Our target was a sulfur carrier protein from Sedimentibacter, possibly just one domain of it, and our starting design was an antibody Fv.

The target sequence: MITVNNREIEFHQGMTLAEAIKESGEMLDTMTIVFMDDNVFQHDKLHEKMLEGFENIKLLKIVSGG

The starting design: VH: QVQLVQSGAEVKKPGSSVKVSCKASGGSSLLDVISWVRQAPGQGLEWMGWIIVNTGKTNYAQKFQGRVIITADESSNTAYMELNSLKSEDTAVYYCAKNMLISGPGNPNGVTLVPDIWGQGTMVTVSS VL: DIVLTQTPLSLPVSLGDQASISCRSSQSLLDSDGTSDLHWYLQKPGQSPKLLIYKTSNRASGVPDRFSGSGSGTDFTLKISRVEAEDLGVYFCSQLTHSGTTTFGAGTKLELK

Computed backbone of the complex, before any changes:
């Protein structure tokens, strides 16, 4: 089972990190840090990262001050 | 524990440029958001900008727009700050800092930035 | 821009005294969750700043419990219940705006009488 910000995403063979984020419906912009299992991923490498089906993905958006 | 090690002191002439490096080491931590802050002798702290290492997105203080370039090389765990068109007023200790990411208001996936781990500082002296 | 005004600029103390340092923001720092994004640093001579308190009242790792932070909105206070020699130095408050800019107070020097 794959999660993106604690939302469950259906795994399919060949699924990439980019696809899981897209299927989550989360916004991915230049203010977003992508974590997977304690690792930070470059946005231009997301399409290269193949998932195994058990990853926990966190998208942390920088928000600050009023 | 992550440590930030900066390049050595530099003496520069007005009108020149300086590029200060900030290398992260110690454990598995990587640079995520790096801030640059300077301190003129006997003065307070002045924020220059930050970079989100994994996207290359920068945010610069208005005072330094057009003169500062902050970059990062994720493969070497090193961030850089370049300040162009140096003036004597740019004489300062320049610090890099790795930010702690803390949950933002009402959204557990929104984070604020708090400079937490600081480099040792790099003295840049600009003199005629 | 948000201006942080610290008072006093210099605070002479004896060891064992209670110390109190004020930081006032030109605009409210209150977020929708009731927290305020105001932080405190200590810089000892010849050293880098060290984070003491984040988000008004949370102590950073390894910071003794004699340090406490309080306040909300525009008015914030750092207190040291019993000053020790290692607490001497310059204290800065800091905040980060929504646009991602950071500002610092001018500093308060905690020094021996």
């Amino acid at each position: 089972m794959i999660t993106v910000n604690n939302r469950e995403i259906e795994f399919h063979q060949g699924m990439t990190l980019a696809e899981a984020i897209k299927e989550s419906g989360e916004m991915l912009d230049t203010m977003t840090i992508v974590f997977m299992d304690d690792n930070v991923f470059q946005h231009d490498k997301l399409h290269e990262k193949m998932l195994e089906g058990f990853e926990n993905i966190k998208l942390l958006k920088i928000v600050s001050g009023g | 524990q992550v440590q930030l090690v900066q390049s050595g002191a530099e003496v520069k002439k007005p009108g020149s440029s300086v590029k200060v490096s900030c290398k992260a080491s110690g454990g598995s931590s990587l640079l995520d958001v790096i801030s640059w802050v300077r301190q003129a002798p006997g003065q307070g702290l002045e924020w220059m900008g930050w970079i989100i290492v994994n996207t290359g997105k920068t945010n610069y203080a208005q005072k330094f727009q057009g003169r500062v370039i902050i970059t990062a090389d994720e493969s070497s765990n090193t961030a850089y700050m370049e300040l162009n068109s140096l003036k004597s007023e740019d004489t300062a200790v320049y610090y890099c800092a790795k930010n702690m990411l803390i949950s933002g208001p009402g959204n557990p996936n929104g984070v604020t930035l708090v400079p937490d781990i600081w480099g040792q500082g790099t003295m840049v002296t600009v003199s005629s | 821009d948000i201006v942080l005004t610290q008072t006093p600029l210099s605070l002479p103390v004896s060891l064992g005294d209670q110390a109190s340092i004020s930081c006032r923001s030109s605009q409210s720092l209150l977020d929708s969750d009731g927290t305020s994004d105001l932080h405190w640093y200590l810089q000892k001579p010849g050293q880098s700043p060290k984070l003491l308190i984040y988000k008004t009242s949370n102590r950073a790792s390894g910071v003794p419990d004699r340090f406490s932070g309080s306040g909300s909105g525009t008015d914030f206070t750092l207190k040291i219940s019993r000053v020790e020699a290692e607490d001497l130095g310059v204290y800065f408050c800091s905040q980060l705006t929504h646009s991602g800019t950071t500002t610092f107070g001018a500093g308060t020097k905690l020094e021996l009488k």

Every structure and binding outcome here was computed, and nothing was measured. H: and L: mark the antibody's heavy and light chains, each numbered sequentially, and residues without a prefix belong to the target.

The antibody sat across two patches. CDR-H2 covered Thr30, Met31 and the stretch from Val40 to His43, while framework residue H:Glu74 hydrogen-bonded to Gln42. CDR-H3 ran along the target's last strand and tail, pairing backbone to backbone with Lys61 and Val63. Farther along that tail, L:His98 made a backbone hydrogen bond with Gly65. Each trial began from the best design so far, which we'll call the parent.

## Trial 1: H:Asn54 and H:Lys57

We began with H:Asn54 to Ile and H:Lys57 to Gln. The asparagine had touched Val40 and Gln42 and hydrogen-bonded to the Phe41 backbone, and the lysine had rested on Met31. Predicted binding after these substitutions was about unchanged, so the parent stayed.

The pose shifted. The isoleucine kept only Val40, while the glutamine met His43 and bonded to the backbone of Thr30 and Thr32. H:Thr55 lost its own hold on Thr30, so gains and losses may have cancelled.

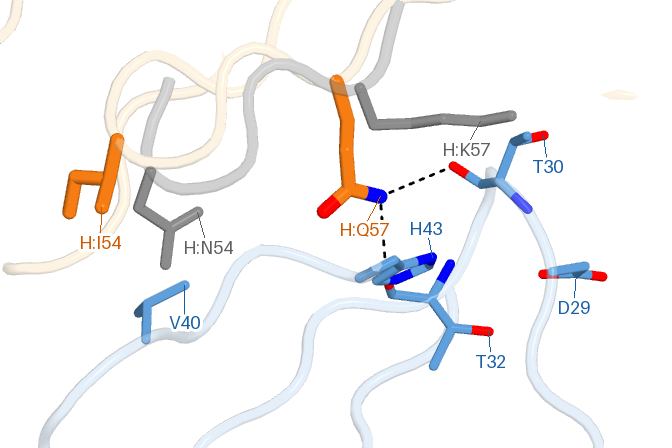
H:Asn54 to Ile and H:Lys57 to Gln, with the old binder laid onto the new pose, old side chains gray, new ones orange, and target residues including Thr30, Val40 and His43 blue. Here and below, any dashes link polar atoms that lie close in one sampled model; the description keeps to bonds found in a majority of the models.

## Trial 2: L:Asp31

L:Asp31 to Thr changed a CDR-L1 residue that grazed Gly66. Relative to the parent, it did essentially nothing to modelled binding and was dropped. The threonine found no lasting contact, suggesting that this edge contributed little.

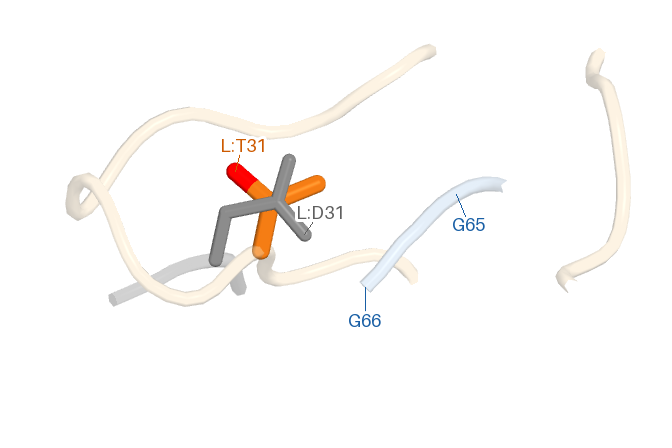
L:Asp31 to Thr, shown with Gly65 and Gly66.

## Trial 3: H:Lys57 and H:Val111

Next came H:Lys57 to Ser with H:Val111 to Phe. The lysine had touched Met31, and the valine had lain against Leu60 and Ile62, its backbone paired with Lys61 and Val63. The predicted outcome was a loss, and neither was kept.

The variant could not be placed reliably on the target. A phenyl ring may have crowded the paired backbones, but the serine could also have been responsible.

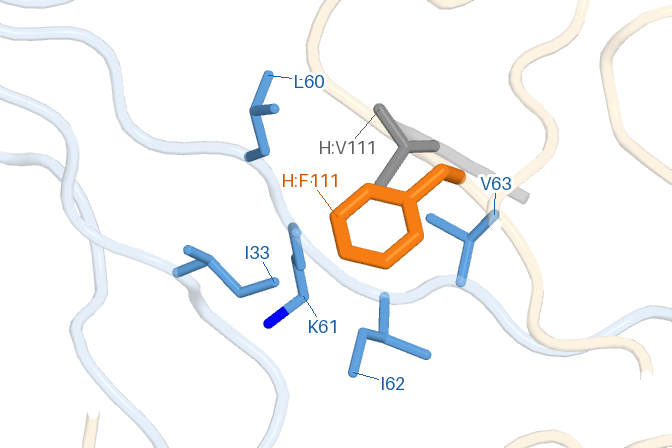
H:Val111 to Phe, shown with Ile33 and Leu60 through Val63.

## Trial 4: H:Pro105

H:Pro105 to Lys altered a CDR-H3 residue with no consistent target contact. In the modelled complex this was an affinity-neutral change, and the parent stood. The lysine found no partner either, which probably explains why its charge mattered so little.

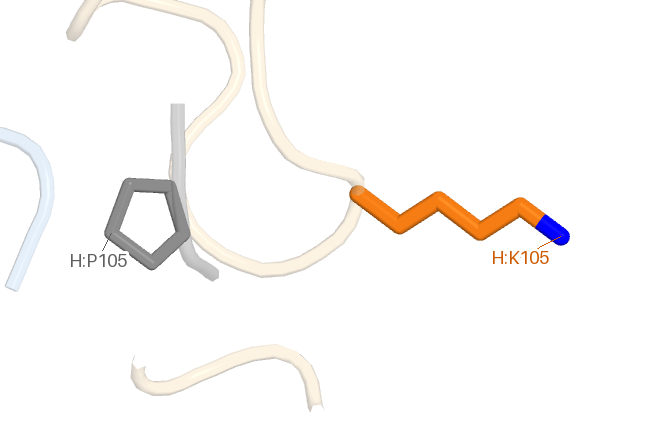
H:Pro105 to Lys, with the old binder laid onto the new pose and no target residue near enough to draw.

## Trial 5: H:Ile52

H:Ile52 to Val trimmed one carbon from a side chain lying against Met31 and Ile62. Computed binding afterward was much the same, and the isoleucine stayed. The valine only brushed Thr30, Ile33 and Ile62, so looser packing seemed tolerable here.

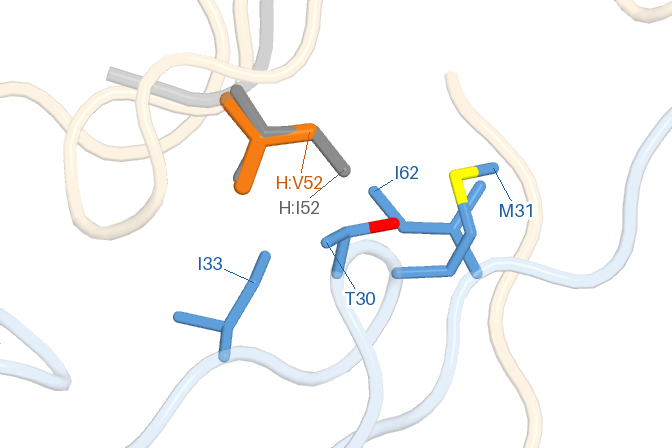
H:Ile52 to Val, shown with Thr30, Met31, Ile33 and Ile62.

## Trial 6: H:Asp32

In CDR-H1, H:Asp32 to Thr replaced an acid that lightly touched Phe35. Its predicted effect was to improve binding, and the variant became the parent.

The threonine made glancing contacts with Ile33, Phe35 and Val40. All three are hydrophobic, and a carboxylate is costly to shield from water, so the benefit may have come more from removing charge than from adding contact.

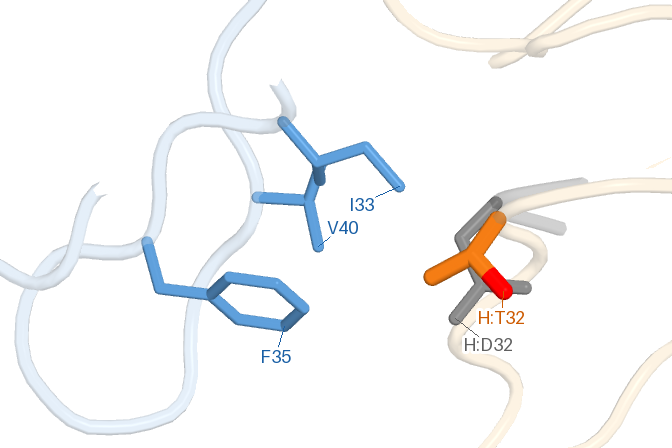
H:Asp32 to Thr, shown with Ile33, Phe35 and Val40.

## Trial 7: H:Asn54

H:Asn54 to Arg followed. In this parent, the asparagine leaned on Ile33 and Val40 and still bonded to the Phe41 backbone. Against the parent, the computed outcome was a loss, so the arginine was discarded.

No dependable pose emerged. Perhaps a long, charged side chain was hard to accommodate on this partly hydrophobic surface.

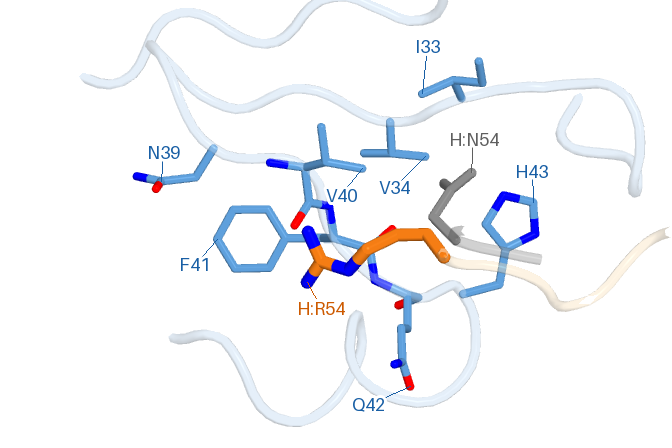
H:Asn54 to Arg, with the variant laid onto the earlier design's pose beside Ile33 and Asn39 through His43.

## Trial 8: L:Leu96

L:Leu96 to Asn changed a CDR-L3 residue resting on Ser64. The substitution was predicted to be affinity-neutral and was not retained. The asparagine touched Gly65 and formed a backbone hydrogen bond with it, and H:Leu101 picked up Ile33. Those added contacts brought no evident benefit.

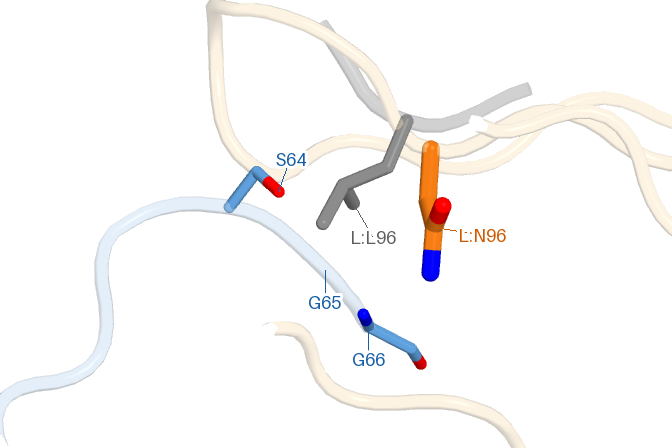
L:Leu96 to Asn, shown with Ser64, Gly65 and Gly66.

## Trial 9: H:Asn54

H:Asn54 to Gln added one methylene to the side chain that touched Ile33 and Val40 and bonded to the Phe41 backbone. Predicted binding after this substitution was greatly improved, giving us a new parent.

The glutamine lay along Val40, Phe41 and Gln42, without the old hydrogen bond. Elsewhere, H:Thr32 settled onto Ile33, and L:His98 onto Gly65. Compare the residues tried here: glutamine plausibly offered more reach than asparagine or isoleucine, without arginine's bulk and charge.

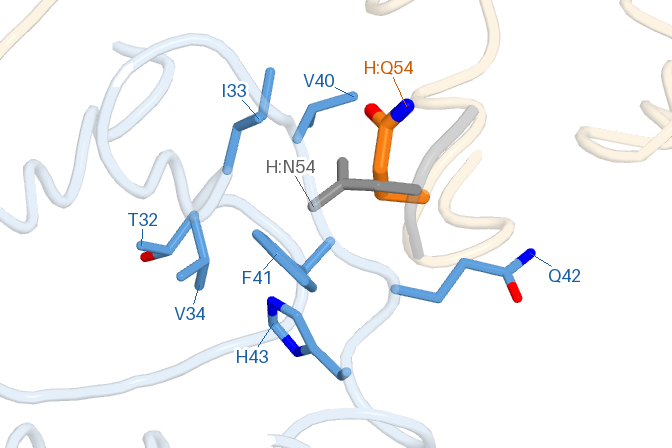
H:Asn54 to Gln, shown with Ile33 and Val40 through His43.

## Trial 10: L:Leu96

L:Leu96 to Phe replaced a leucine that, in this parent, had no stable contact. The variant did essentially nothing to expected binding and was set aside. The ring merely skimmed Val63. With asparagine also tolerated, this position seemed to ask little of its side chain.

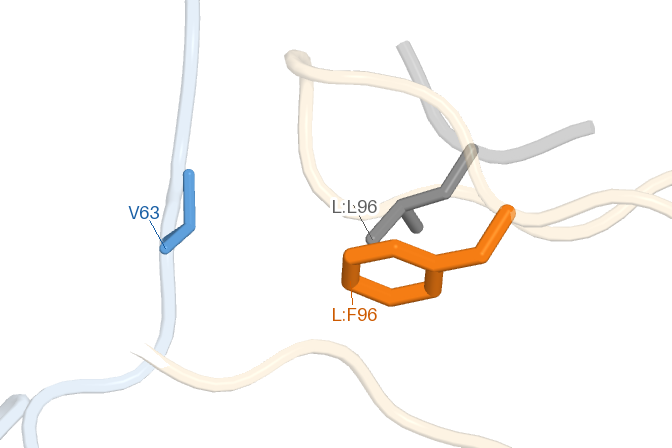
L:Leu96 to Phe, shown with Val63.

## Trial 11: H:Lys57

H:Lys57 to Leu changed a CDR-H2 residue now lying against Thr30 and Met31. The modelled binding outcome was a loss, and the lysine stayed.

The leucine touched the same two residues, so the contacts don't explain the result. Lysine's charge or flexibility might have mattered.

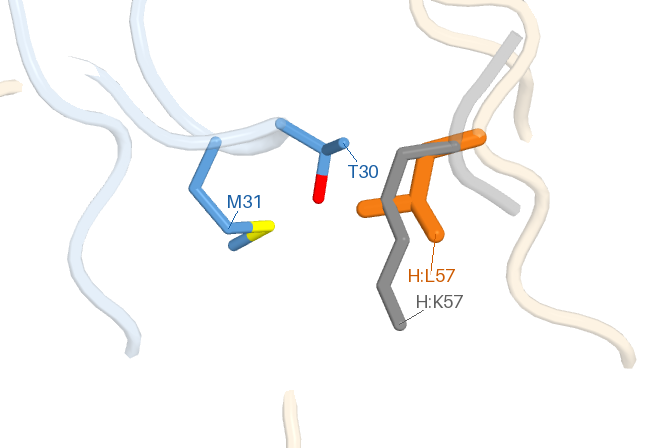
H:Lys57 to Leu, shown with Thr30 and Met31.

## Trial 12: H:Thr55 and H:Gly110

This trial paired H:Thr55 to Ser with H:Gly110 to His. The threonine had bonded to the Thr30 backbone and touched Thr30 and His43, while the glycine had hardly reached Lys61 and Val63. Together they were predicted to enhance affinity, and both entered the parent.

The serine preserved the threonine's contacts, and the histidine lay against Lys61 and Val63. H:Gln54 gained a backbone hydrogen bond with His43, although H:Glu74 lost its bond to Gln42 and L:His98 lost contact with Gly66. Either the histidine's added surface or a resettled CDR-H2 could have helped, and we can't separate the two.

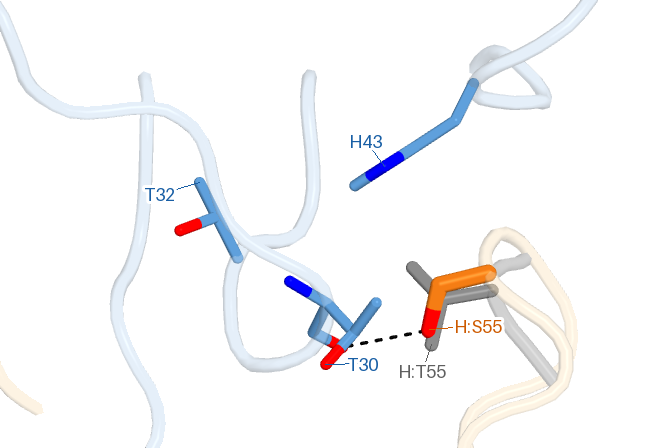
H:Thr55 to Ser, shown with Thr30, Thr32 and His43.

## Trial 13: H:Leu30

H:Leu30 to Val shortened a CDR-H1 residue in faint contact with Val40. Binding afterward was computed to be about unchanged, so the leucine remained. The valine sat more firmly on Val40, apparently too small a difference to matter.

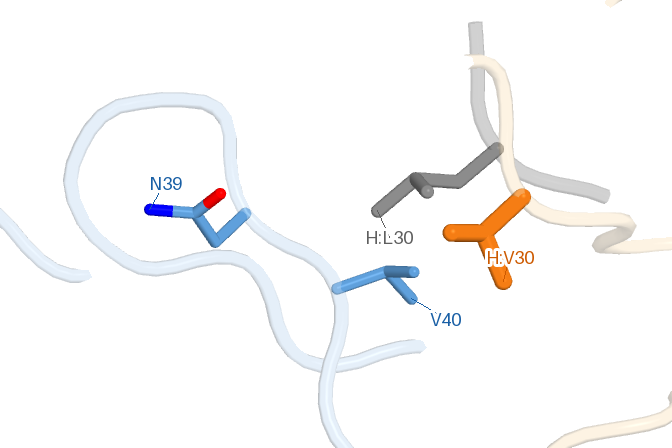
H:Leu30 to Val, shown with Asn39 and Val40.

## Trial 14: H:Val111 and L:Gly100

H:Val111 to Ile came with L:Gly100 to Leu. The valine had gripped the stretch from Leu60 to Val63, and the glycine had grazed Ser64 and Gly65. The pair did essentially nothing to predicted binding, and neither was carried forward.

The isoleucine reproduced the valine's packing and backbone bonds, as might be expected of another beta-branched residue. The leucine reached Ile62, Val63 and Ser64, yet the pair showed no net benefit from that extra contact.

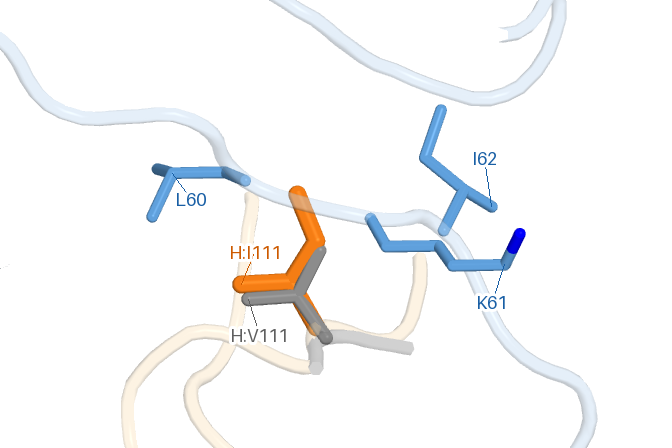
H:Val111 to Ile, shown with Leu60, Lys61 and Ile62.

## Trial 15: H:Ser55

H:Ser55 to Gly removed the side chain from a residue that touched Thr30 and His43 and bonded to the Thr30 backbone. Compared with the parent, the predicted outcome was a large loss, and the serine stayed.

The glycine held no lasting contact, and neighbouring H:Gln54 lost both its packing against Phe41 and its backbone bond with His43. Serine and threonine share a hydroxyl that probably anchored this loop, and glycine's flexibility may have loosened it further.

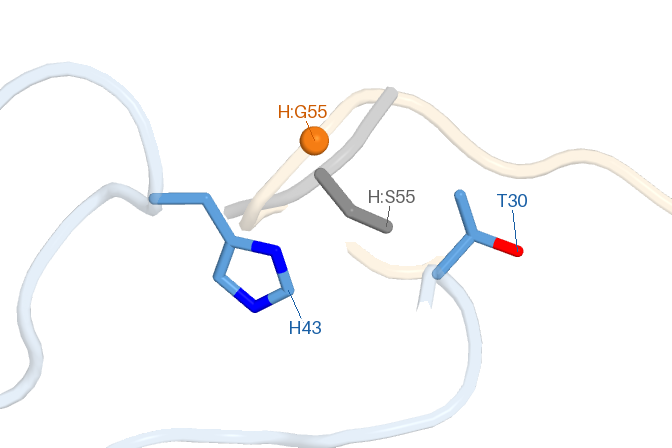
H:Ser55 to Gly, shown with Thr30 and His43.

## Trial 16: H:Gly104

H:Gly104 to Tyr put a ring at a CDR-H3 position that had no regular contact with the target. In the modelled complex the change was affinity-neutral, and it was not kept. The tyrosine reached Val63, but that contact may only have offset the cost of replacing a loop glycine.

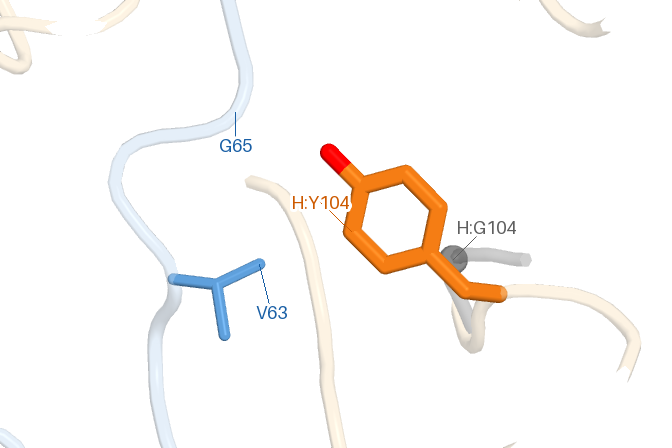
H:Gly104 to Tyr, shown with Val63 and Gly65.

## What this target wanted

The best design was the one from trial 12, carrying H:Asp32 to Thr, H:Asn54 to Gln, H:Thr55 to Ser and H:Gly110 to His. It was predicted to bind far better than the start, with a confidently modelled interface.

Its sequence: VH: QVQLVQSGAEVKKPGSSVKVSCKASGGSSLLTVISWVRQAPGQGLEWMGWIIVQSGKTNYAQKFQGRVIITADESSNTAYMELNSLKSEDTAVYYCAKNMLISGPGNPNHVTLVPDIWGQGTMVTVSS VL: DIVLTQTPLSLPVSLGDQASISCRSSQSLLDSDGTSDLHWYLQKPGQSPKLLIYKTSNRASGVPDRFSGSGSGTDFTLKISRVEAEDLGVYFCSQLTHSGTTTFGAGTKLELK

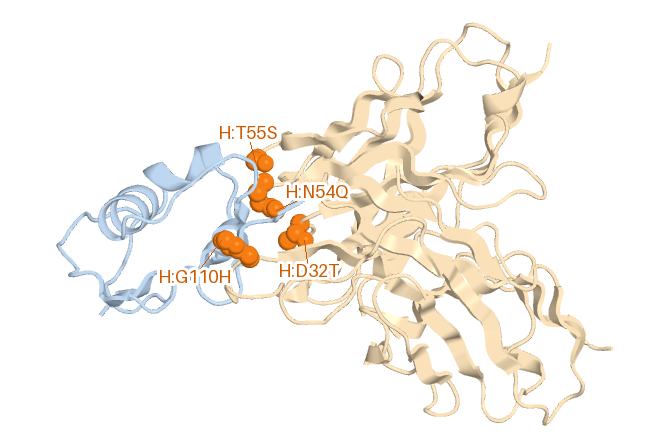
The whole final complex, with the target pale blue, the binder pale orange and side chains that differ from the start as orange spheres.

The predictions favored an interface carried mainly by the heavy chain. In CDR-H2, that meant a neutral amide with the reach of H:Gln54, a small hydroxyl residue such as H:Ser55, and H:Lys57 alongside the hydrophobic H:Trp50 and H:Ile52 around Met31. Nearby, they preferred the uncharged H:Thr32 facing Ile33.

In CDR-H3, they favored backbone pairing through H:Asn109 and H:Val111, with a beta-branched hydrophobic side chain at the latter and H:Leu113 against Ile62. H:His110 covered Lys61 and Val63, though it was never tested alone, and L:His98 held Gly65.

The predictions argued most strongly against glycine in place of H:Ser55, and also against arginine for H:Gln54, leucine for H:Lys57, and the combination of H:Lys57 to Ser with H:Val111 to Phe. Extra light-chain contacts along the target's tail brought no predicted gain.